# Changing a minibinder against a cyclic nucleotide-binding domain

The surface this binder covered on its target, a cyclic nucleotide-binding domain-containing protein, was mostly helical. A stretch near the end of the target chain displayed hydrophobic side chains among charged ones, and a smaller helical patch and nearby loops completed the site.

Target sequence: MPVRTRDPKVLQLKELPIFASLRVKQLSMMAANLDYAVIEKGQVVMTAGRHNDAFWIILQGRVELTIGGRVGEQLGPGDLFGLPSMFAGRDSTADAVVLTEVEALVASHQQFNVLIGDPEIAIRFKAAVFDRLRDEVYQLTRTSTAGH

The minibinder was 76 residues long and met this surface with helices, strands and loops.

Starting design: EEELDFTPERFELFSKDENLYIFDRKTGELVVLTLEDVIRFYELGISPEEFIRKAFRAKREGYKNLEEVFEEEEEQ

The two are predicted to dock like this:
């Protein structure tokens, strides 16, 4: 009997609410198309208007996302970024700066194309894009703070 | 001072399948936005408030999609 038969990224994905309801086979396929990375504090991983060939799922740490020149949301564990350019096949819509050391699962555009071949995964990625806009709209209606 | 009325009591945002729905409870209007519309919003760099205004303006003025609002062309 094999001692190790499961990619440890499967457990990391299952712990994220957005993916928790996926079947083990789907999580295993996701794990096979995501790579673990550690990104040093201060790194710029996306620049608005420039080529972007990846998306990220944050496992630990904080990322500042700036869209439309607004000093942006701080993203944390469970958040995704980079998806708009993956869906569109166009340049990044955001700047992303790593505010702490970040552990992430990262996919290239080619890996993204494999992932969205599963309709349930694709729907969840699209929902993540829509949820960010919804959160920004609701943040405005809850009255501004100087922070955003 | 002026406060804009983008509250959860007025605007309900929800996703369904491949689209984002925005319902204005005050007027009863419903706008449906594609993923491309949302990506285009981010590419334009306008505020979420301005984006919502343009979306409902496009609905009221009979544009078929948000991109036509920016191009100002509409024929039936």
């Amino acid at each position: 009997m094999p001692v190790r038969t499961r990619d440890p990224k499967v457990l990391q994905l299952k712990e994220l609410p957005i993916f928790a309801s996926l079947r083990v086979k789907q999580l295993s396929m996701m794990a096979a198309n995501l790579d673990y990375a550690v990104i040093e504090k201060g790194q710029v991983v996306m620049t608005a208007g420039r080529h972007n060939d990846a998306f990220w799922i944050i496992l630990q740490g904080r990322v500042e996302l700036t869209i439309g020149g607004r000093v942006g949301e701080q993203l944390g564990p469970g958040d995704l970024f980079g998806l708009p350019s993956m869906f569109a096949g166009r340049d990044s819509t955001a700047d992303a700066v790593v505010l702490t050391e970040v552990e992430a699962l990262v996919a290239s555009h080619q890996q993204f194309n494999v992932l969205i071949g599963d309709p349930e995964i694709a729907i969840r990625f699209k929902a993540a894009v829509f949820d960010r806009l919804r959160d920004e709209v609701y943040q405005l209606t809850r009255t501004s703070t100087a922070g955003h | 001072e002026e406060e804009l009325d983008f509250t959860p009591e007025r605007f309900e945002l929800f996703s369904k399948d491949e689209n984002l729905y925005i319902f204005d409870r005050k007027t009863g209007e419903l706008v449906v936005l594609t993923l491309e519309d949302v990506i285009r919003f981010y590419e334009l760099g306008i505020s979420p408030e301005e984006f919502i205004r343009k979306a409902f303006r496009a609905k009221r003025e009979g544009y078929k999609n948000l991109e036509e609002v920016f191009e100002e062309e509409e024929e039936q």

All structures and binding outcomes here were computed, and none was measured in the lab. A script chose the changes, making each mutant from the best design so far, called the working design. Target residues are labelled as such, and all others belong to the binder.

## E29K

E29, on the third strand, had no lasting contact with the target. The binder with E29K was predicted to roughly match the working design. The lysine found no partner either, which probably explains why reversing the charge mattered so little. The change was not kept.

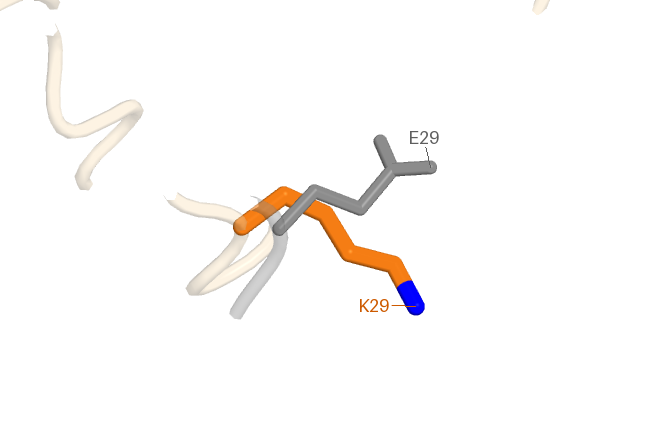
E29K, with the old side chain in gray and the new in orange; target residues, blue in close-ups, are too distant to appear here. The close-ups each come from a single predicted structure, whose polar contacts are dashed; the text goes by what most predictions agree on, which may be fewer bonds.

## L35F/Y42F/E43S

All three positions lay on the first helix. L35 sat against target F87, K126, V129 and F130. Y42 touched target I67 and T93 and hydrogen-bonded to the backbone of target L133, while E43 touched target T93 and formed a salt bridge with target R90.

The modelled interaction kept about the strength of the working design, which stayed in place. F35 had the same neighbors as the leucine, F42 reached target P84, V129 and R132, and both E43S and the unchanged E36 were left without bridges to target R90. Added hydrophobic contact may have offset the lost polar interactions.

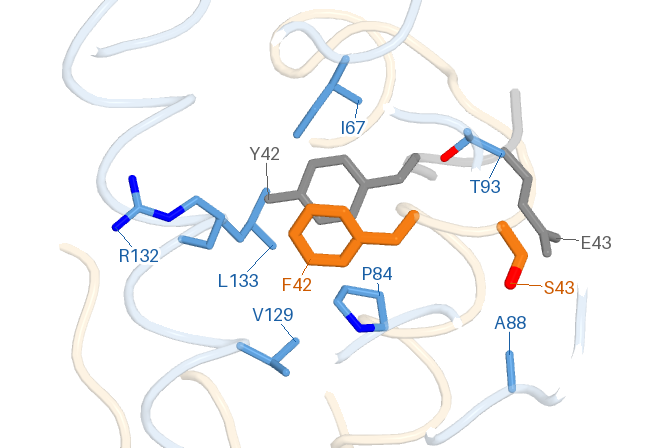
Y42F and E43S with target I67, P84, A88, T93, V129, R132 and L133.

## T7Q/S15Y/I39M

Loop residue T7 grazed target T141, S15 on the first strand touched target F130, and I39 on the first helix rested on target P84 and A88. T7Q/S15Y/I39M was a large predicted loss for binding. Y15 added contact with target A127, while M39 lost target A88. The tyrosine may have been too bulky or the flexible methionine a poorer fit, but their effects could not be separated.

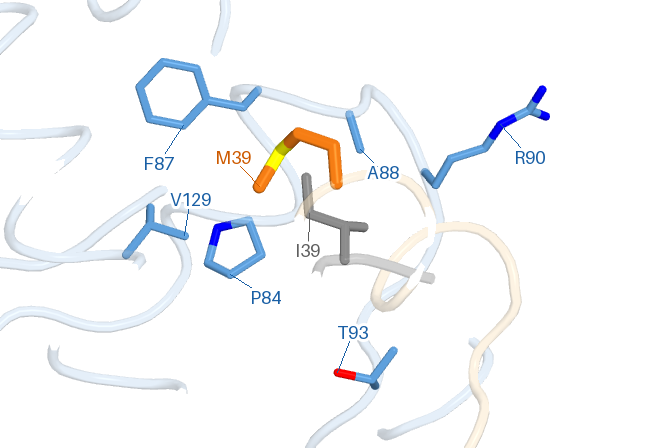
I39M with target P84, F87, A88, R90, T93 and V129.

## R40H/E43D/S47A

On the first helix, R40 lay near the like charge of target R90, with which E43 paired. Loop residue S47 brushed target R70. Given R40H/E43D/S47A, the mutant was expected to fall far short of the working design in binding.

H40 made no lasting contact, A47 settled against target R70, and the shorter D43 lost the salt bridge and only skimmed target T93. An earlier mutant had tolerated losing that bridge, so it was an incomplete explanation.

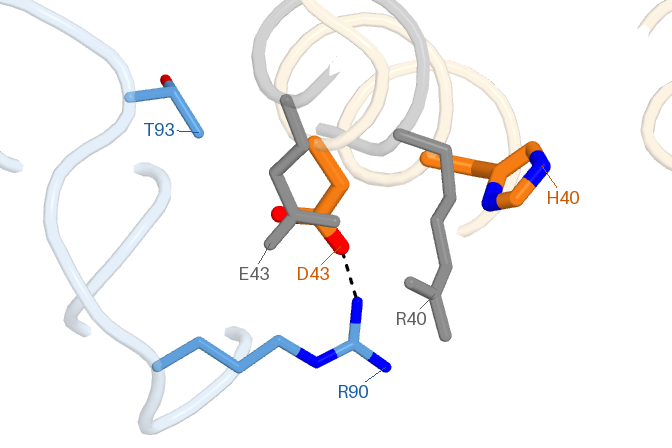
R40H and E43D beside target R90 and T93.

## L13M/Y42L/S47W

L13, on the first strand, lay against target R134 and V137. Y42 touched target I67 and T93 and bonded to the target L133 backbone, and S47 grazed target R70. In the prediction, L13M/Y42L/S47W lowered affinity.

M13 kept its neighbors and W47 leaned on target I67 and R70. However, leucine could not supply the tyrosine's hydrogen bond, and I46 lost a backbone hydrogen bond to target R70. Those losses may have outweighed the new packing.

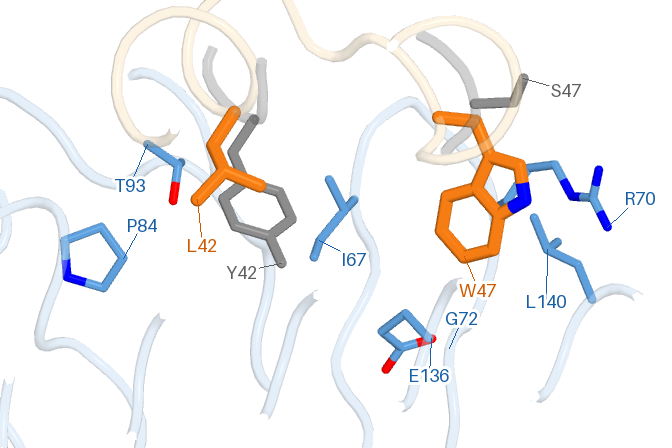
Y42L and S47W among target residues including I67, R70, P84 and T93.

## E12R/E49F/I52V

E12, on the first strand, lightly touched target Y138. On the second helix, E49 skimmed target L140 and I52 pressed against target V137. E12R/E49F/I52V was expected to weaken binding sharply.

F49 gained firmer contact with target L140, but the smaller V52 hardly reached target V137, and R12 remained peripheral. Looser packing or the shift toward positive charge could have been responsible.

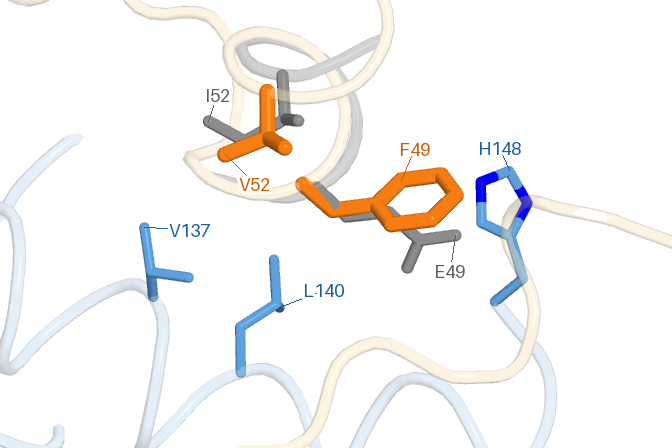
E49F and I52V with target V137, L140 and H148.

## L13N/I39W/P48I

L13 contacted target R134 and V137, and I39 contacted target P84 and A88. P48, on the second helix, nestled among target R70, E136, V137 and L140. The binder with L13N/I39W/P48I was predicted to underperform the working design by a wide margin.

It could not be placed reliably on the target, so its contacts were unknown. Making one hydrophobic contact polar while enlarging two others plausibly disrupted the fit.

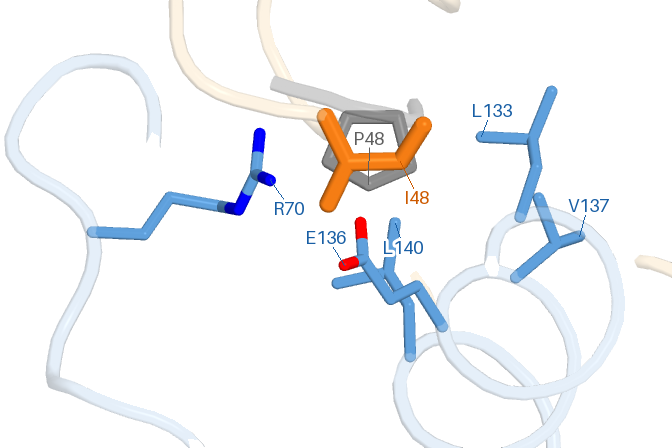
P48I with target R70, L133, E136, V137 and L140.

## F51I

F51, on the second helix, rested on target L133. The modelled interaction of the F51I mutant was about as strong as that of the working design. Isoleucine still reached target L133, although F41 lost touch with it. A hydrophobic side chain without a ring apparently sufficed at position 51, but the change was not carried forward.

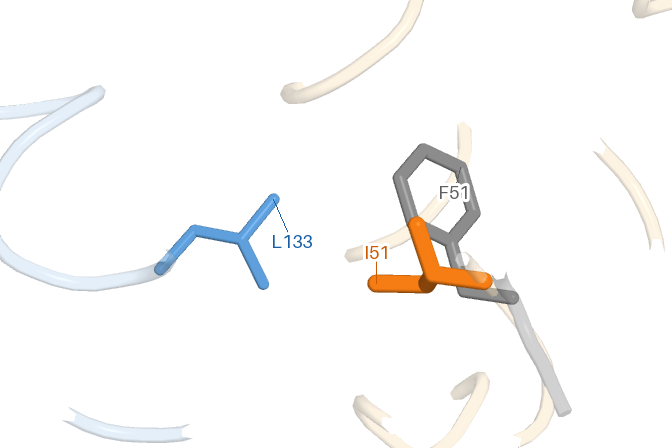
F51I next to target L133.

## E36R

E36, on the first helix, formed a salt bridge with target R90. E36R was a predicted loss for binding. The arginine found no stable partner, and I39 slipped off target A88. Because this bridge had disappeared before without a net cost, the likelier cause was positive charge near target R90 or the disturbed packing.

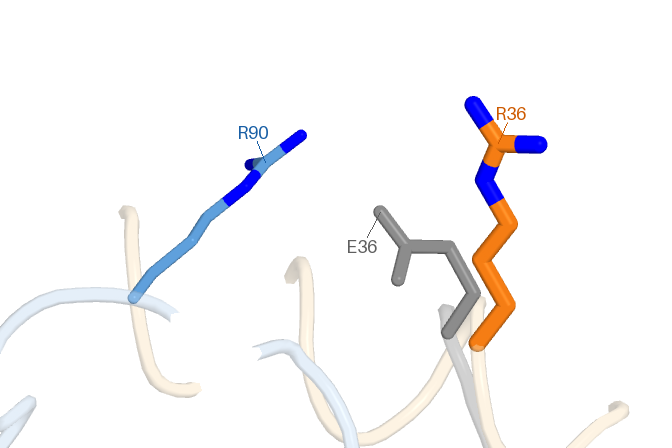
E36R near target R90.

## L13F

L13 reached from the first strand to target R134 and V137. Given L13F, the mutant was expected to surpass the working design in binding the target.

Phenylalanine kept both contacts and added target Y138. That tyrosine also met P8 and hydrogen-bonded with the F11 backbone, while S47 moved against target R70. The P8 and F11 contacts had appeared in poorer mutants too, so the ring's broader hydrophobic reach seemed the better explanation. L13F became part of the working design.

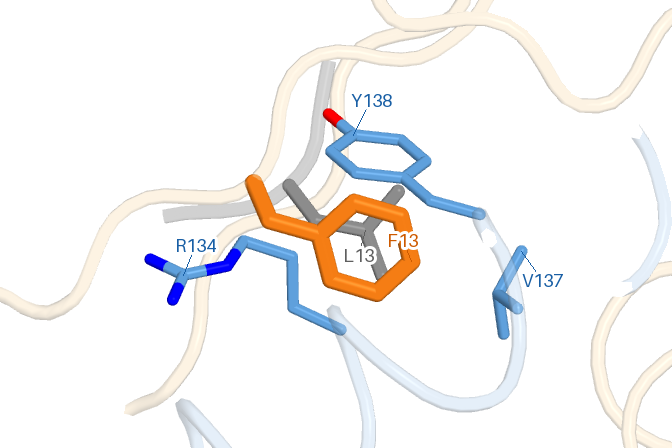
L13F with target R134, V137 and Y138.

## P8L/F11I/G45S

Loop residue P8 and first-strand residue F11 now engaged target Y138, and G45, in another loop, made a backbone hydrogen bond to target R70. The computed effect of P8L/F11I/G45S was a steep drop in affinity.

L8 and I11 both still engaged target Y138, and L8 added target R142. S45 traded the hydrogen bond for contact with target G68, while F6 and T7 lost contacts at target L140 and T141. Proline and glycine have unusual backbone preferences, so replacing them may have reshaped the loops.

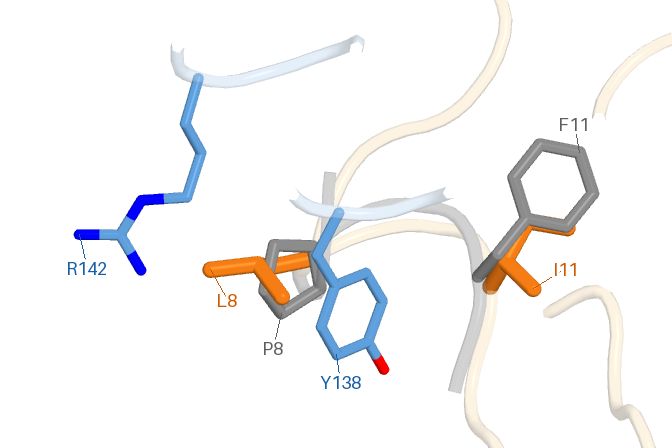
P8L and F11I with target Y138 and R142.

## L35F/E43D/F51H

L35 sat among target F87, K126, V129 and F130. E43 paired with target R90 and touched target T93, and F51 lay on target L133. L35F/E43D/F51H was expected to weaken binding.

F35 retained its neighbors and D43 kept the salt bridge, though E36 lost its own. H51 no longer held target L133. Since isoleucine had been tolerated there, histidine's polarity was a reasonable suspect, though the aspartate may also have contributed.

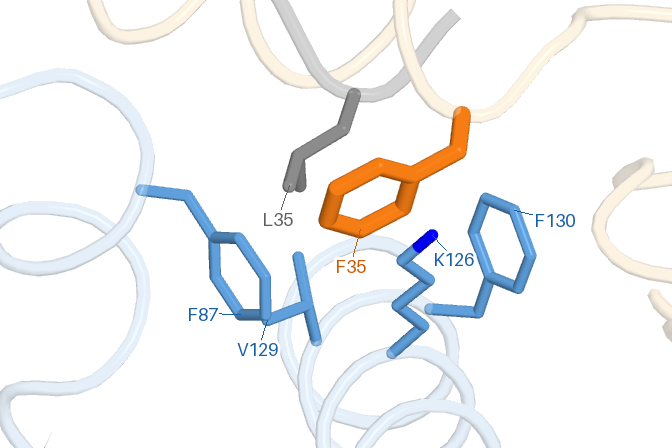
L35F among target F87, K126, V129 and F130.

## E43R

E43 extended from the first helix to touch target T93 and pair with target R90. The binder with E43R was predicted to underperform the working design. R43 lay against target R90, bringing two positive charges together, and the E36 salt bridge vanished as well. Repulsion would explain why arginine was costly at a position where an earlier mutant had tolerated serine.

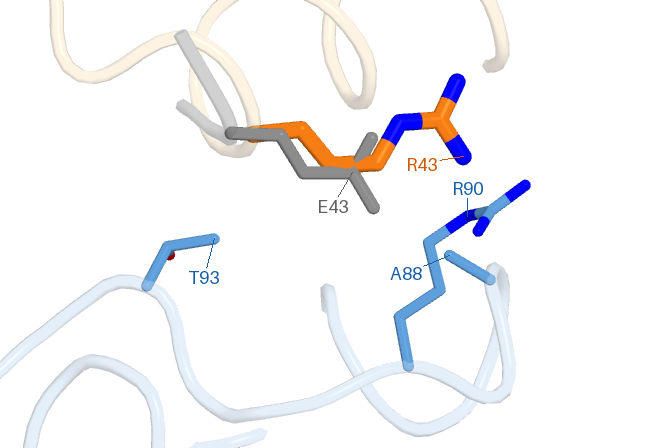
E43R with target A88, R90 and T93.

## L35F/F41K/E73D

On the first helix, L35 contacted target F87, K126, V129 and F130, and F41 touched target L133. E73, on the third helix, had no regular partner on the target. The modelled interaction of this mutant gained strength over the working design.

K41 still touched target L133 and added a salt bridge to target E136, a pairing that suits lysine's hydrocarbon stem and charged tip. F35 kept the leucine's neighbors. I39 shifted from target P84 to target F87, Y42 met target P84, E43 met target A88, and E36 lost its salt bridge. The lysine was a plausible source of the gain, but none of the changes was tested alone. All three were carried forward.

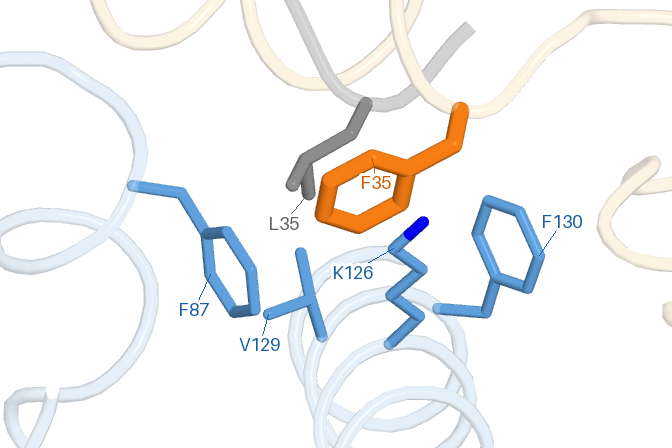
L35F surrounded by target F87, K126, V129 and F130.

## I46M

In the new working design, loop residue I46 had no persistent contact with the target. I46M was predicted to be roughly binding-neutral. Methionine made no lasting contact either, suggesting that this side chain contributed little to the interface. The working design kept isoleucine.

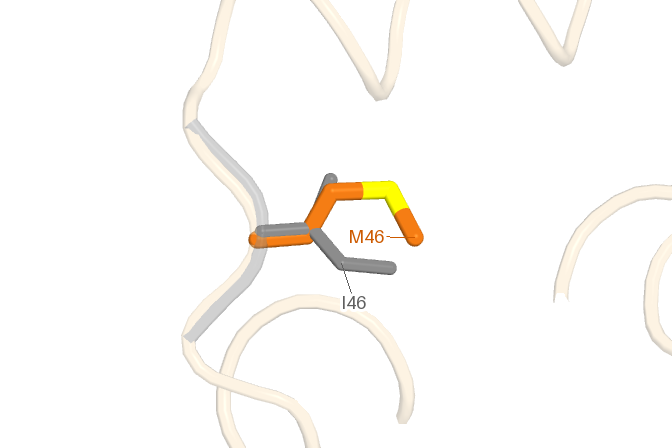
I46M, with no target residue near enough to be drawn.

## I39L/I46M/P48A

I39 rested on target F87 and A88, I46 had no stable partner, and P48 touched target E136 and V137. Given I39L/I46M/P48A, the mutant was expected to about equal the working design in binding.

L39 kept its contacts and added target P84, while M46 brushed target I67. A48 lost target V137, and P8 and F11 let go of target Y138. Gains and losses may have cancelled, and the changes were not kept.

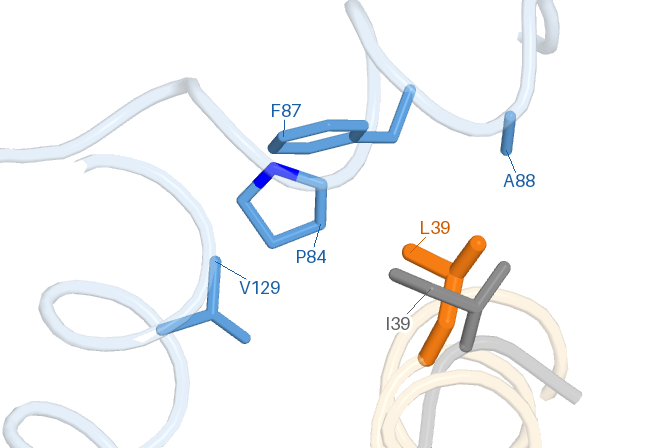
I39L with target P84, F87, A88 and V129.

## S15I

S15, on the first strand, lay against target F130. S15I left the computed affinity essentially unchanged. Isoleucine added contact with target A127, while nearby E18 gave up its salt bridge to target K126 and touched target I123. This looked like an even trade, and serine stayed.

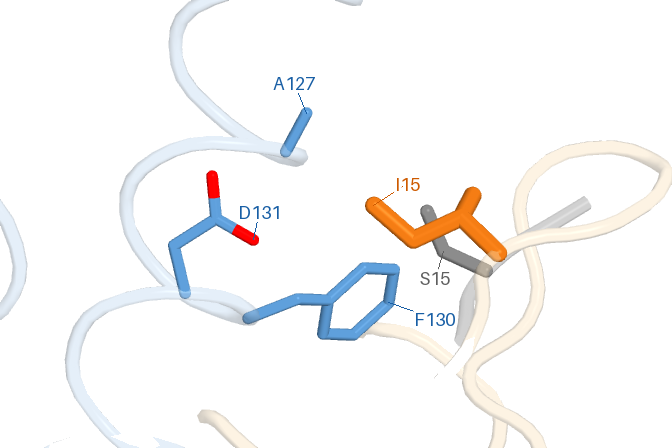
S15I with target A127, F130 and D131.

## F6M/Y42F/F51R

Loop residue F6 covered target V137 and L140. Y42 now touched target P84 and hydrogen-bonded to target E136, and F51 lay on target L133. F6M/Y42F/F51R was expected to weaken binding greatly.

M6 lost target L140 but made a backbone hydrogen bond to target T141. F42, lacking the hydroxyl, shifted to target L133. R51 contacted target L133 and paired with target E136, while K41 lost both. The arginine may have displaced a better arrangement of lysine and tyrosine, although no single change could be blamed.

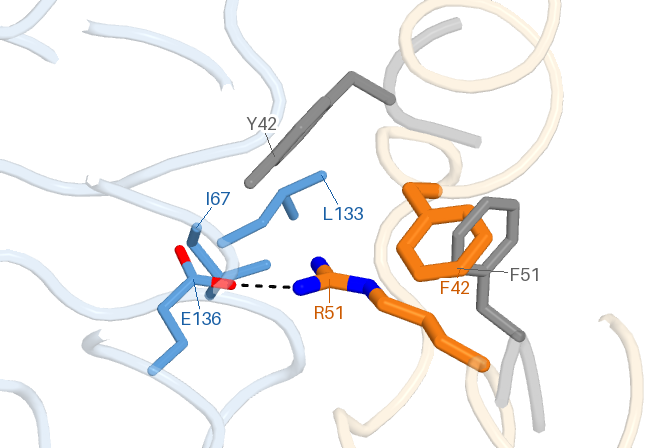
Y42F and F51R with target I67, L133 and E136, with the old binder laid onto the new pose.

## F35Y

F35, on the first helix, sat among target F87, K126, V129 and F130. The binder with F35Y was predicted to underperform the working design. Tyrosine lost contact with target V129, and farther away P8 left target Y138 and P48 left target V137. The added hydroxyl probably suited this largely hydrophobic site poorly and nudged the binder out of position.

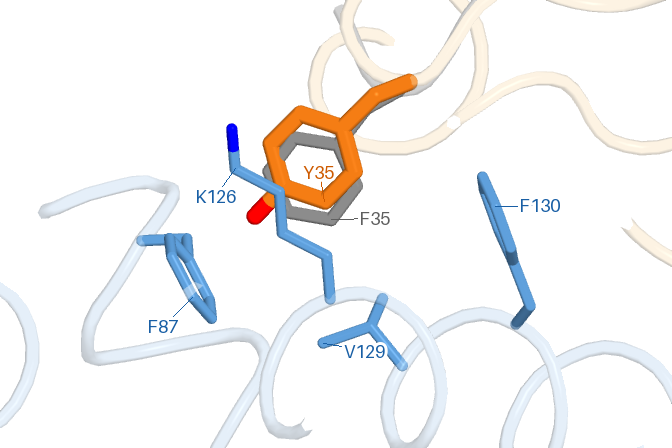
F35Y with target F87, K126, V129 and F130.

## The resulting design and what the target favors

The best design overall carried L13F/L35F/F41K/E73D and was predicted to bind far better than the start.

Final design: EEELDFTPERFEFFSKDENLYIFDRKTGELVVLTFEDVIRKYELGISPEEFIRKAFRAKREGYKNLEEVFEEDEEQ

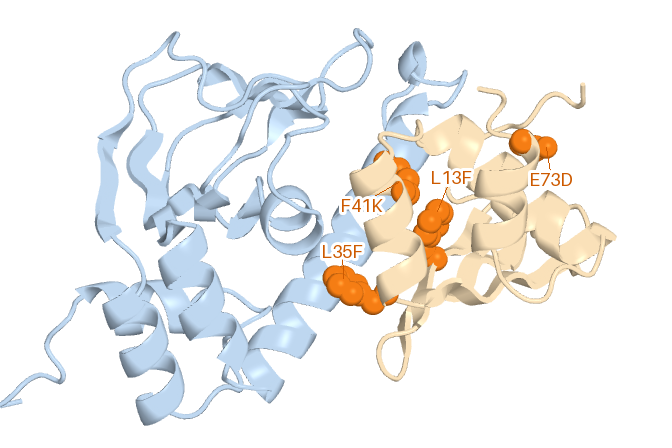
The whole final complex, with the target in pale blue, the binder in pale orange and side chains that differ from the start as orange spheres.

The predictions favored hydrophobic coverage of the target's helical surface. The clearest case was phenylalanine at binder position 13, against target R134, V137 and Y138, the only change that helped on its own. Position 35, facing target F87, V129 and F130, suited a nonpolar side chain, with phenylalanine preferred to tyrosine. Position 39 accepted isoleucine or, in a combined mutant, leucine over target F87 and A88. Position 51 accepted phenylalanine or isoleucine against target L133. F6, P8, L20, V38, P48 and I52 completed the hydrophobic face.

Around target E136, the favored design offered a lysine at position 41 and a hydrogen-bonding tyrosine at 42, although neither contribution was isolated. Near target R90, avoiding new positive charge seemed more important than keeping a salt bridge.

The predictions argued most directly against arginine at binder positions 36 and 43 and against tyrosine at 35. More tentatively, because the evidence came from combined changes, they favored keeping positions 13 and 51 nonpolar, avoiding aspartate at 43, and preserving P8 and G45 in the binder's loops.